Client: The target is an anti-sigma factor antagonist from Cyanobacteriota: MMSTQEFQLILLQPPERLDENGGSALETQLARLLPQKQALWVIDLAQVDFMDSAGLVSLVSGLKSARQIGCRLVLCNVQASVRLVLELTQLDSVFEIFDSL

The starting nanobody, numbered sequentially along its chain, is: QVQLVESGGGLVQAGGSLRLSCAASGRTDSIKAMGWFRQAPGKEREFVAAILWSIGFPYYADSVKGRFTISRDNAKNTVYLQMNSLKPEDTAVYYCAAPLPSPDYYISRESFDYWGQGTQVTVSS

Structure prediction before any mutation:
């Protein structure tokens, strides 16, 4: 039996704002990577201190795309302002969030 | 321009434990991940475990989940691989590796460009 399993990790580090522009850029980056099955997508939000509804829609779209192809999506380094938006929309229970330290 | 140095390999009985270390030096400020790979005689090098440096997020090959634990020490620029419940099939040269920074942020076996010299782990039955 030949195994085709490989380590495949995608690390995205969006810049300061997940708004209409930042969200669109994230979607574009994810779209280039969609053919990769069984990958782990890590979105490092360490630089992101602002998110509005357009950015949130982009994150949700990314999660839906990941689930459709069996890919795991993890958010990390979620700052307080972004975390508040996720909590107020109750999406903090939908996303897998990894808290460092 | 990163140097990686492994240590901690050796001979151990099946069921035993070993802890591998990999110290990184040089231009380490751009390292986003570090990982462990292994290669048994006559086989291709295979992924074992990786850790995302900034957040400590671990990721494991299925063959080692539950037995191996990867961790890191930011202050020492060192990654560790705690190997428990070792089996003869874990016998291999273990390599520490790190990727170059990449605008694509895709990290796979082919993305790892810095490699250590390797440390031998031999598990006897």
């Amino acid at each position: 039996m030949m195994s085709t399993q490989e380590f495949q990790l995608i690390l995205l580090q969006p810049p300061e704002r997940l708004d209409e522009n930042g969200g669109s850029a994230l979607e574009t980056q994810l779209a280039r990577l969609l053919p990769q099955k069984q990958a782990l997508w890590v979105i490092d939000l360490a630089q992101v201190d602002f998110m509005d509804s357009a950015g949130l829609v982009s994150l949700v779209s990314g999660l839906k795309s990941a689930r459709q192809i069996g890919c795991r999506l993890v958010l990390c380094n979620v700052q307080a302002s972004v975390r508040l938006v996720l909590e107020l929309t109750q999406l903090d229970s939908v996303f897998e969030i990894f808290d460092s330290l | 321009q990163v140097q990686l140095v492994e240590s901690g390999g050796g001979l151990v009985q099946a069921g035993g434990s070993l802890r591998l270390s990999c110290a990184a030096s040089g231009r380490t400020d751009s390292i986003k991940a570090m990982g462990w790979f292994r290669q048994a005689p006559g086989k291709e090098r295979e992924f074992v475990a990786a850790i995302l440096w900034s957040i400590g997020f671990p990721y494991y090959a299925d063959s080692v989940k539950g037995r191996f634990t990867i961790s890191r020490d930011n202050a020492k620029n060192t990654v560790y691989l705690q190997m428990n419940s070792l089996k003869p099939e874990d016998t291999a040269v273990y390599y520490c590796a790190a990727p170059l920074p990449s605008p694509d942020y895709y990290i796979s076996r082919e993305s790892f460009d810095y490699w250590g010299q390797g440390t031998q782990v031999t598990v006897s039955s």

Consultant: Every structure and outcome here is a computed prediction, with nothing measured in a lab.

Client: Binder Gly56 grazes target Phe98, and binder Asp104 has no stable contact. Your verdict on Gly56Arg+Asp104Ser: tighter, looser or the same?

Consultant: Looser, by prediction, so the starting design remains the current lead. No reliable pose emerges, and neither swap can be blamed separately.

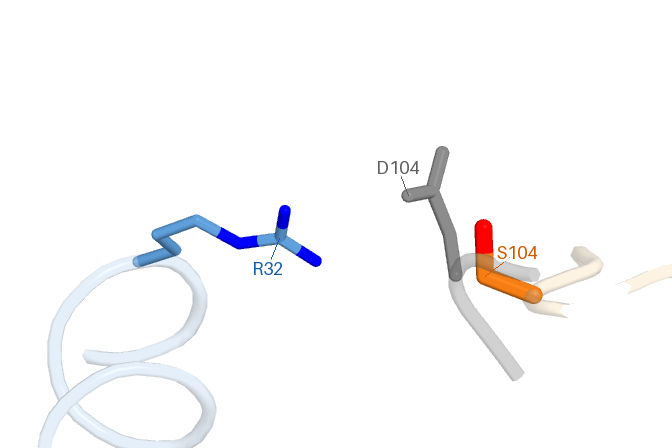
Asp104Ser overlaid on the earlier pose near target Arg32, with the old side chain gray, the new one orange and the target blue. Dashes in these pictures mark polar contacts in a single prediction; the description keeps to bonds found in a majority of the models.

Client: Binder Ile55 rests against target Cys76 and Phe98. Does Ile55Ser lose affinity?

Consultant: Yes, predicted affinity falls, and the swap is dropped. The pose becomes uncertain, perhaps because small, polar serine covers less of that hydrophobic patch.

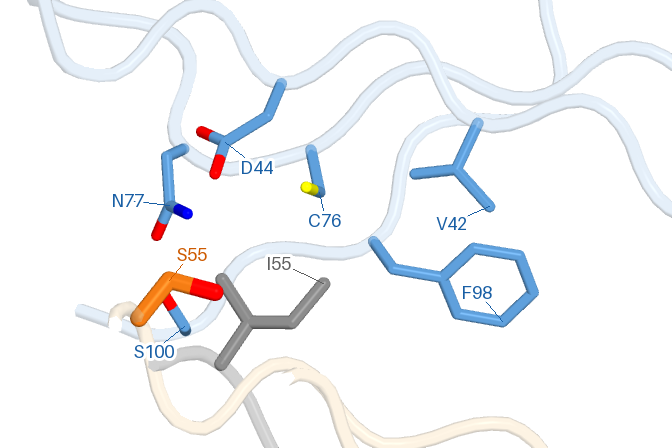
Ile55Ser beside target Cys76, Asn77 and Phe98.

Client: Binder Tyr105 packs against target Leu11, and their backbones share a hydrogen bond. Does Ile55Ser+Tyr105Pro weaken or strengthen the association?

Consultant: It greatly strengthens the modelled association and becomes the current lead. The binder shifts: Ser55 touches target Cys76, while Pro105 only brushes target Gln13. Binder Ser54 gains a hydrogen bond to target Asn77, Phe57 reaches target Val42, Tyr106 trades target Ile10 and Gln36 for Leu12, and Ile107 leaves target Phe7. Since Ile55Ser alone hurts, proline makes the difference here, possibly by restricting the CDR3 loop to a better-fitting shape.

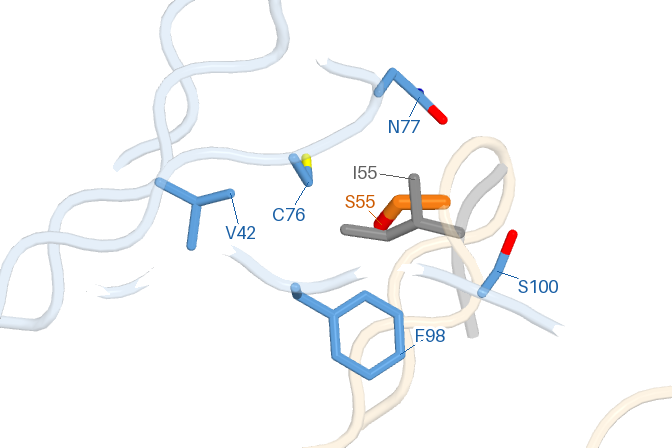
Ile55Ser with target Val42, Cys76, Asn77 and Phe98.

Client: Binder Phe57 now covers target Leu40, Val42, Val74 and Phe98, while binder Ile107 meets target Ile10, Leu12 and Leu33. Suppose Phe57Ile+Ile107Glu is introduced. What happens?

Consultant: Binding is expected to weaken sharply, so the lead stands. There is no dependable pose. Removing a broad ring and putting charge among hydrophobic residues could each be responsible.

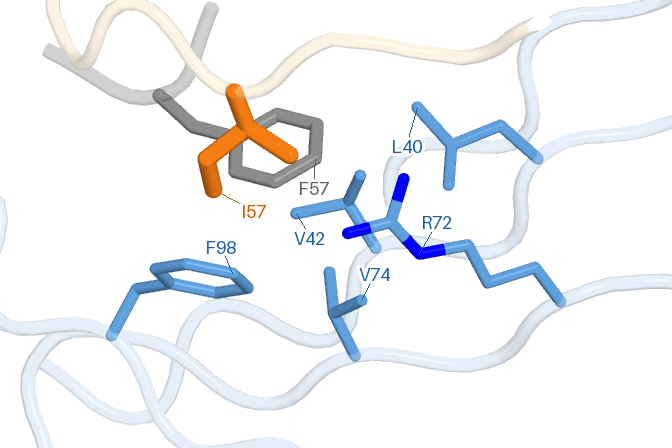
Phe57Ile among target Leu40, Val42, Val74 and Phe98.

Client: Binder Ala33, in CDR1, has no lasting target contact. Ala33Ser would impair recognition: true?

Consultant: Not true; predicted recognition improves, and the swap is kept. Serine makes no lasting contact either, so the contacts don't explain the gain.

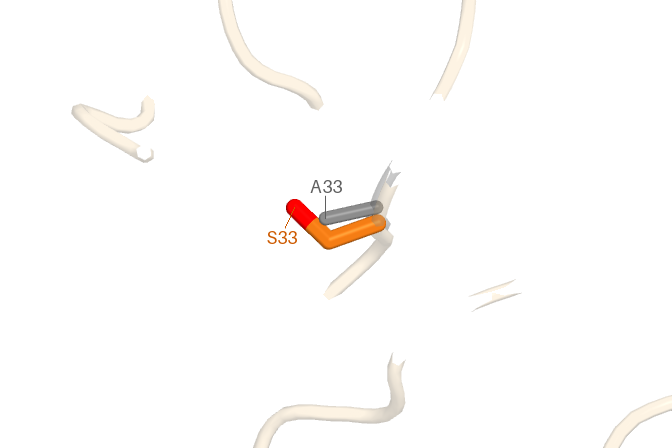
Ala33Ser, with no target residue near enough to draw.

Client: Binder Ser108, in CDR3, forms a backbone hydrogen bond with target Leu11. Is Ser108Tyr tighter, looser or the same?

Consultant: Tighter in the prediction, making it the current lead. Tyrosine retains that bond and adds packing against the same leucine. That probably outweighs the lost contacts: binder Lys32 with target Leu11, and hydrogen bonds from binder Ser54 to target Asn77 and from binder Tyr106 to target Leu26's backbone.

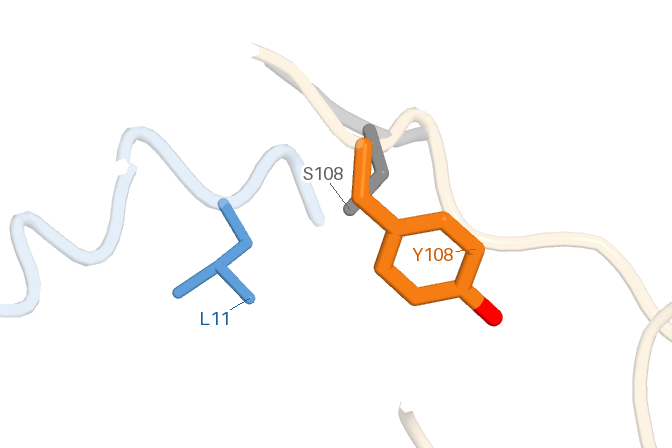
Ser108Tyr next to target Leu11.

Client: Binder Tyr59 lies against target Leu9 and Leu40, and binder Ile107 against target Leu12 and Gln29. Does the Tyr59Ser+Ile107Val mutant lose affinity?

Consultant: No, computed affinity is roughly preserved, though the lead stays unchanged. Ser59 touches target Phe7 instead, Val107 keeps only target Gln29, and binder Ser54 regains its bond to target Asn77. The new contacts may offset the lost ones.

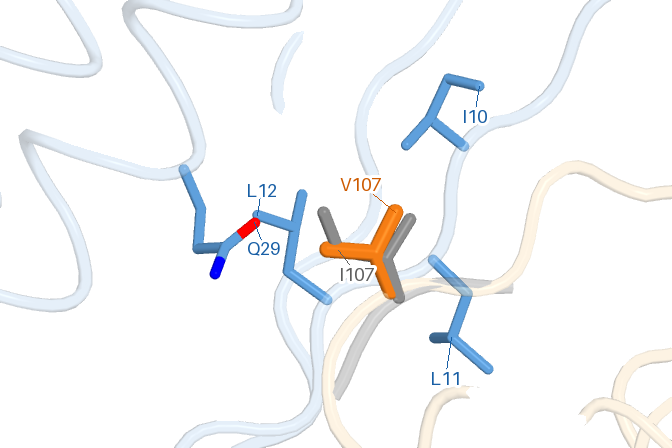
Ile107Val near target Ile10, Leu11, Leu12 and Gln29.

Client: Back at binder Tyr59, on those two target leucines, does Tyr59Phe weaken or strengthen the association?

Consultant: It severely weakens the predicted association and is discarded. No trustworthy pose remains, although only a hydroxyl is removed. That suggests a polar group matters here, but tyrosine's contacts don't show why.

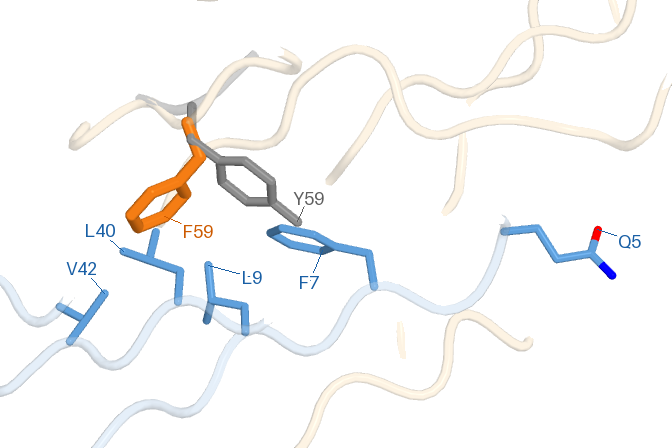
Tyr59Phe with target Phe7, Leu9 and Leu40.

Client: Binder Leu52, in CDR2, sits against target Leu9 and Val42. Suppose Leu52Pro goes in. What happens to binding?

Consultant: It is predicted to weaken greatly, so leucine stays. The mutant finds no convincing pose. Proline may both sacrifice hydrophobic reach and distort the backbone.

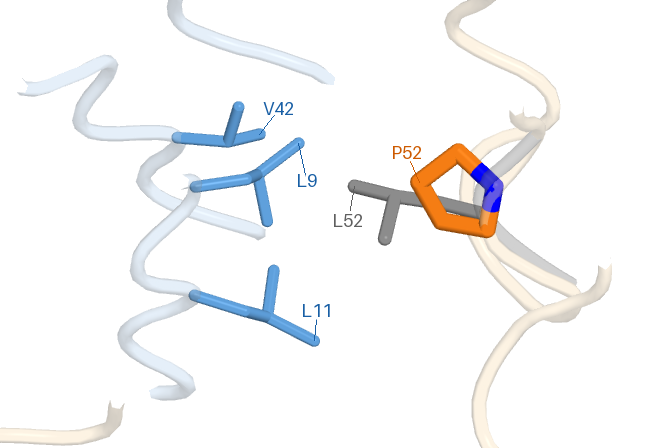
Leu52Pro overlaid on the earlier pose, near target Leu9, Leu11 and Val42.

Client: Tyr59Glu replaces the binder's ring on target Leu9 and Leu40 with an acid. It would impair recognition: true?

Consultant: True, modelled recognition suffers badly, and the lead holds. Glu59 leaves both leucines, touches target Phe7 and forms a salt bridge with target Arg72. Binder Ala50 also reaches target Phe7, and binder Ser54 and Tyr106 recover their lost hydrogen bonds. These gains leave the drop unexplained, though stripping water from a carboxylate near hydrophobic residues may be costly.

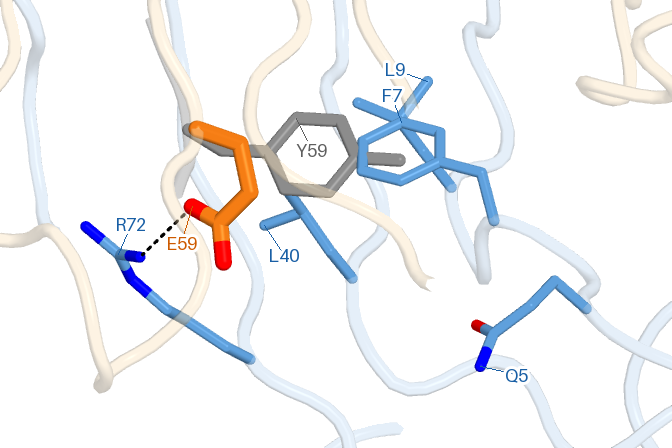
Tyr59Glu with target Phe7, Leu9, Leu40 and Arg72.

Client: Binder Phe57 covers target Leu40, Val42, Val74 and Phe98, and binder Pro105 skims target Gln13. Your verdict on Phe57Leu+Pro105Phe: tighter, looser or the same?

Consultant: Far looser, as computed, so neither swap is kept. Leu57 misses target Val42, and Phe105 still only skims target Gln13. The pose shifts, adding contacts with target Gln8 and Leu101, but binder Leu52 loses target Val42, and hydrogen bonds to target Gln13 and Asp44 break. Either reduced packing or a freer loop could be the cause.

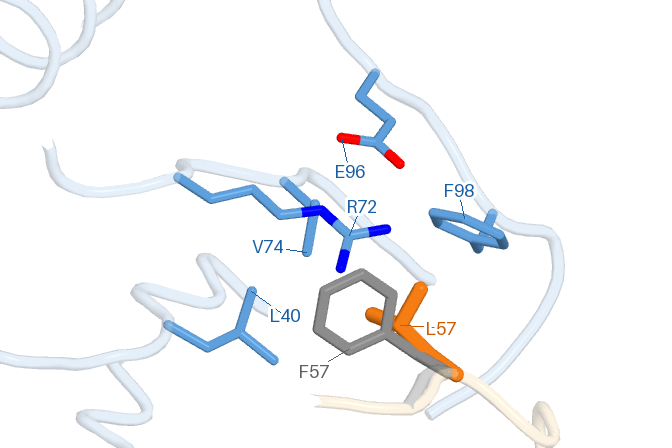
Phe57Leu near target Leu40, Val74 and Phe98, with the old binder overlaid on the new pose.

Client: Binder Tyr106 nestles among target Leu12, Pro14, Pro15 and Gln29, and pairs backbones with target Gln13. Does Tyr106Leu lose affinity?

Consultant: Yes, affinity is predicted to drop, so tyrosine stays. Leucine keeps the backbone bond but packs only against target Pro15. It seems too small to span the surface the ring covers.

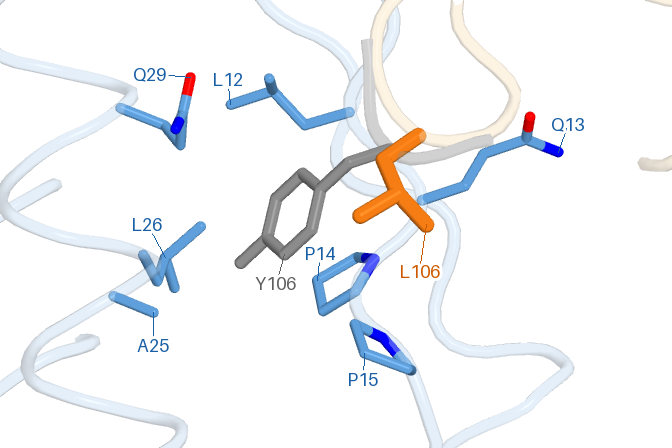
Tyr106Leu among target Leu12, Gln13, Pro14, Pro15 and Gln29.

Client: Binder Ser55 contacts target Cys76, and binder Phe112 just reaches target Gln5. Does Ser55Asp+Phe112Arg weaken or strengthen the association?

Consultant: It weakens it greatly in the model, and the lead is unchanged. Without a credible pose, the cause is unclear. Either new charge might disturb local packing.

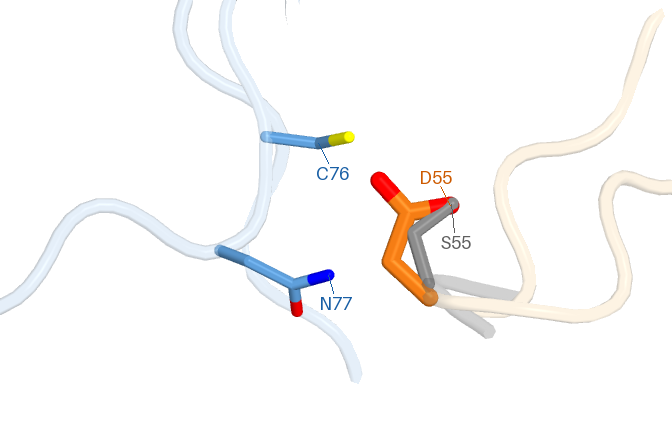
Ser55Asp overlaid on the earlier pose, beside target Cys76 and Asn77.

Client: Binder Tyr59 still rests on target Leu9 and Leu40. Suppose Tyr59Arg is introduced. What happens?

Consultant: Binding is expected to improve, and this becomes the current lead. Arg59 keeps both leucines, while hydrogen bonds return between binder Ser54 and target Asn77, and between binder Tyr106 and target Leu26's backbone. Arginine's long stem plausibly supplies the packing while its tip stays hydrated. A preference for polar, non-acidic side chains would also fit the serine, phenylalanine and glutamate results.

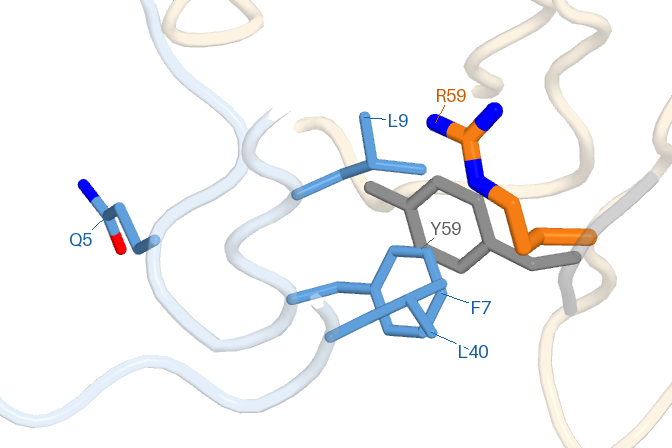
Tyr59Arg with target Gln5, Phe7, Leu9 and Leu40.

Client: Binder Leu52 contacts target Leu9 and Val42. Leu52Glu would impair recognition: true?

Consultant: True, predicted recognition is impaired, and the swap is dropped. Glu52 keeps target Leu9 but exchanges Val42 for Leu11. Its stem offers some packing, but its charge probably suits this greasy patch poorly.

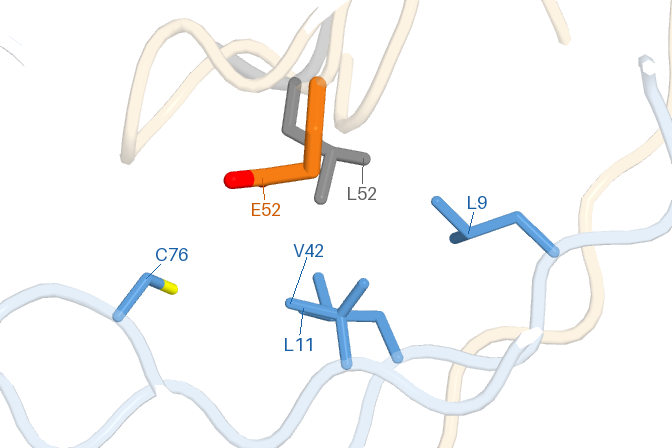
Leu52Glu near target Leu9, Leu11, Val42 and Cys76.

Client: For that same binder leucine on target Leu9 and Val42, is Leu52Gly tighter, looser or the same?

Consultant: Much looser, by prediction, so the lead stands. Glycine holds no consistent target contact. Taken with proline and glutamate, this suggests the position needs a hydrophobic side chain with enough reach.

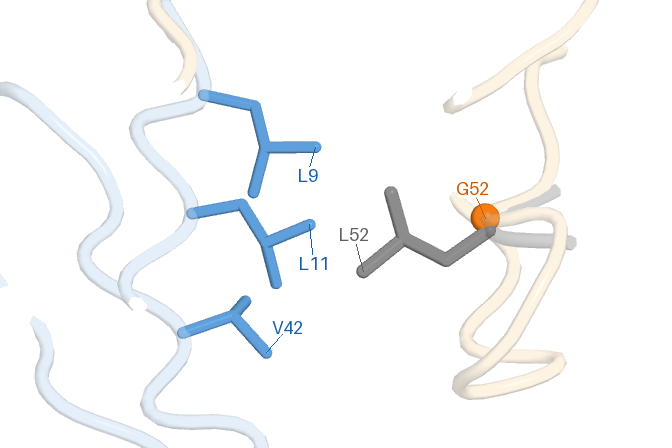
Leu52Gly beside target Leu9, Leu11 and Val42.

Client: Binder Phe112, in CDR3, now has no persistent target contact. Does Phe112Tyr lose affinity?

Consultant: Yes, modelled affinity is lost, and phenylalanine stays. Tyr112 grazes target Gln8, while binder Ile107 loses target Leu12. The added hydroxyl may nudge the loop out of place.

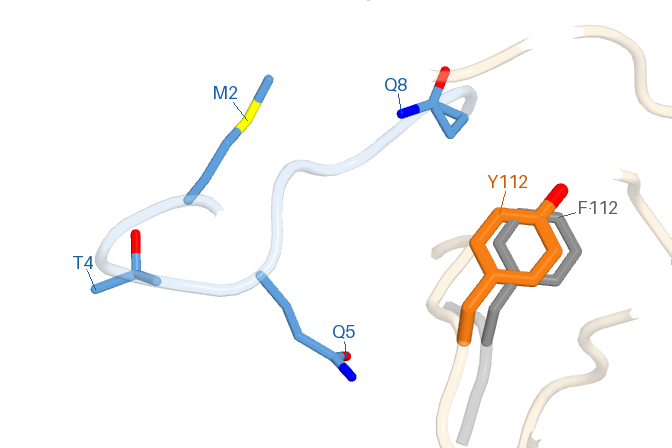
Phe112Tyr near target Met2, Thr4, Gln5 and Gln8.

Client: Which design comes out best overall?

Consultant: Ala33Ser+Ile55Ser+Tyr59Arg+Tyr105Pro+Ser108Tyr has a confidently modelled interface and is predicted to bind far better than the start: QVQLVESGGGLVQAGGSLRLSCAASGRTDSIKSMGWFRQAPGKEREFVAAILWSSGFPRYADSVKGRFTISRDNAKNTVYLQMNSLKPEDTAVYYCAAPLPSPDPYIYRESFDYWGQGTQVTVSS

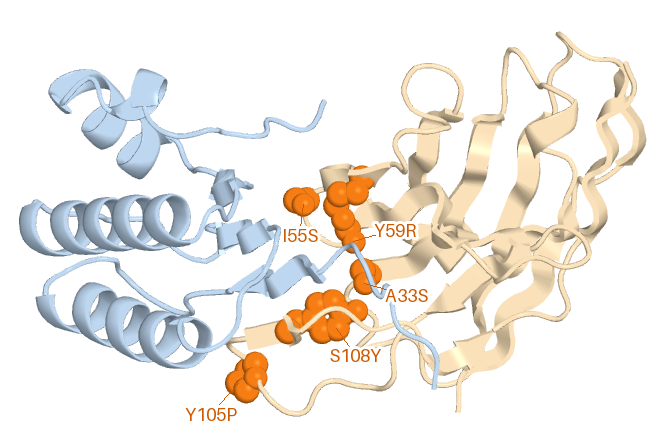
The whole final complex, with the target pale blue, the binder pale orange and the changed side chains as orange spheres.

Client: What does this target want from a binder?

Consultant: The predictions favor hydrophobic packing from CDR2 and backbone pairing from CDR3. In CDR2, that means Leu52 on target Leu9 and Val42, and Arg59 along target Leu9 and Leu40. Binder Ser54 hydrogen-bonds to target Asp44 and Asn77. Binder Phe57 covers the patch around target Val74 and Phe98 and seems worth keeping, although it is only ever replaced alongside another swap.

In CDR3, Tyr106, Tyr108 and Glu110 pair with the backbones of target Gln13, Leu11 and Leu9, respectively, and the two rings add packing. The predictions also favor binder Pro105, at least alongside Ser55, as well as Ser33 and Phe112, though proline and these last two make little direct contact.

In the binder, they argue against glycine, proline or glutamate at 52, phenylalanine or glutamate at 59, leucine at 106, and serine at 55 without the accompanying proline.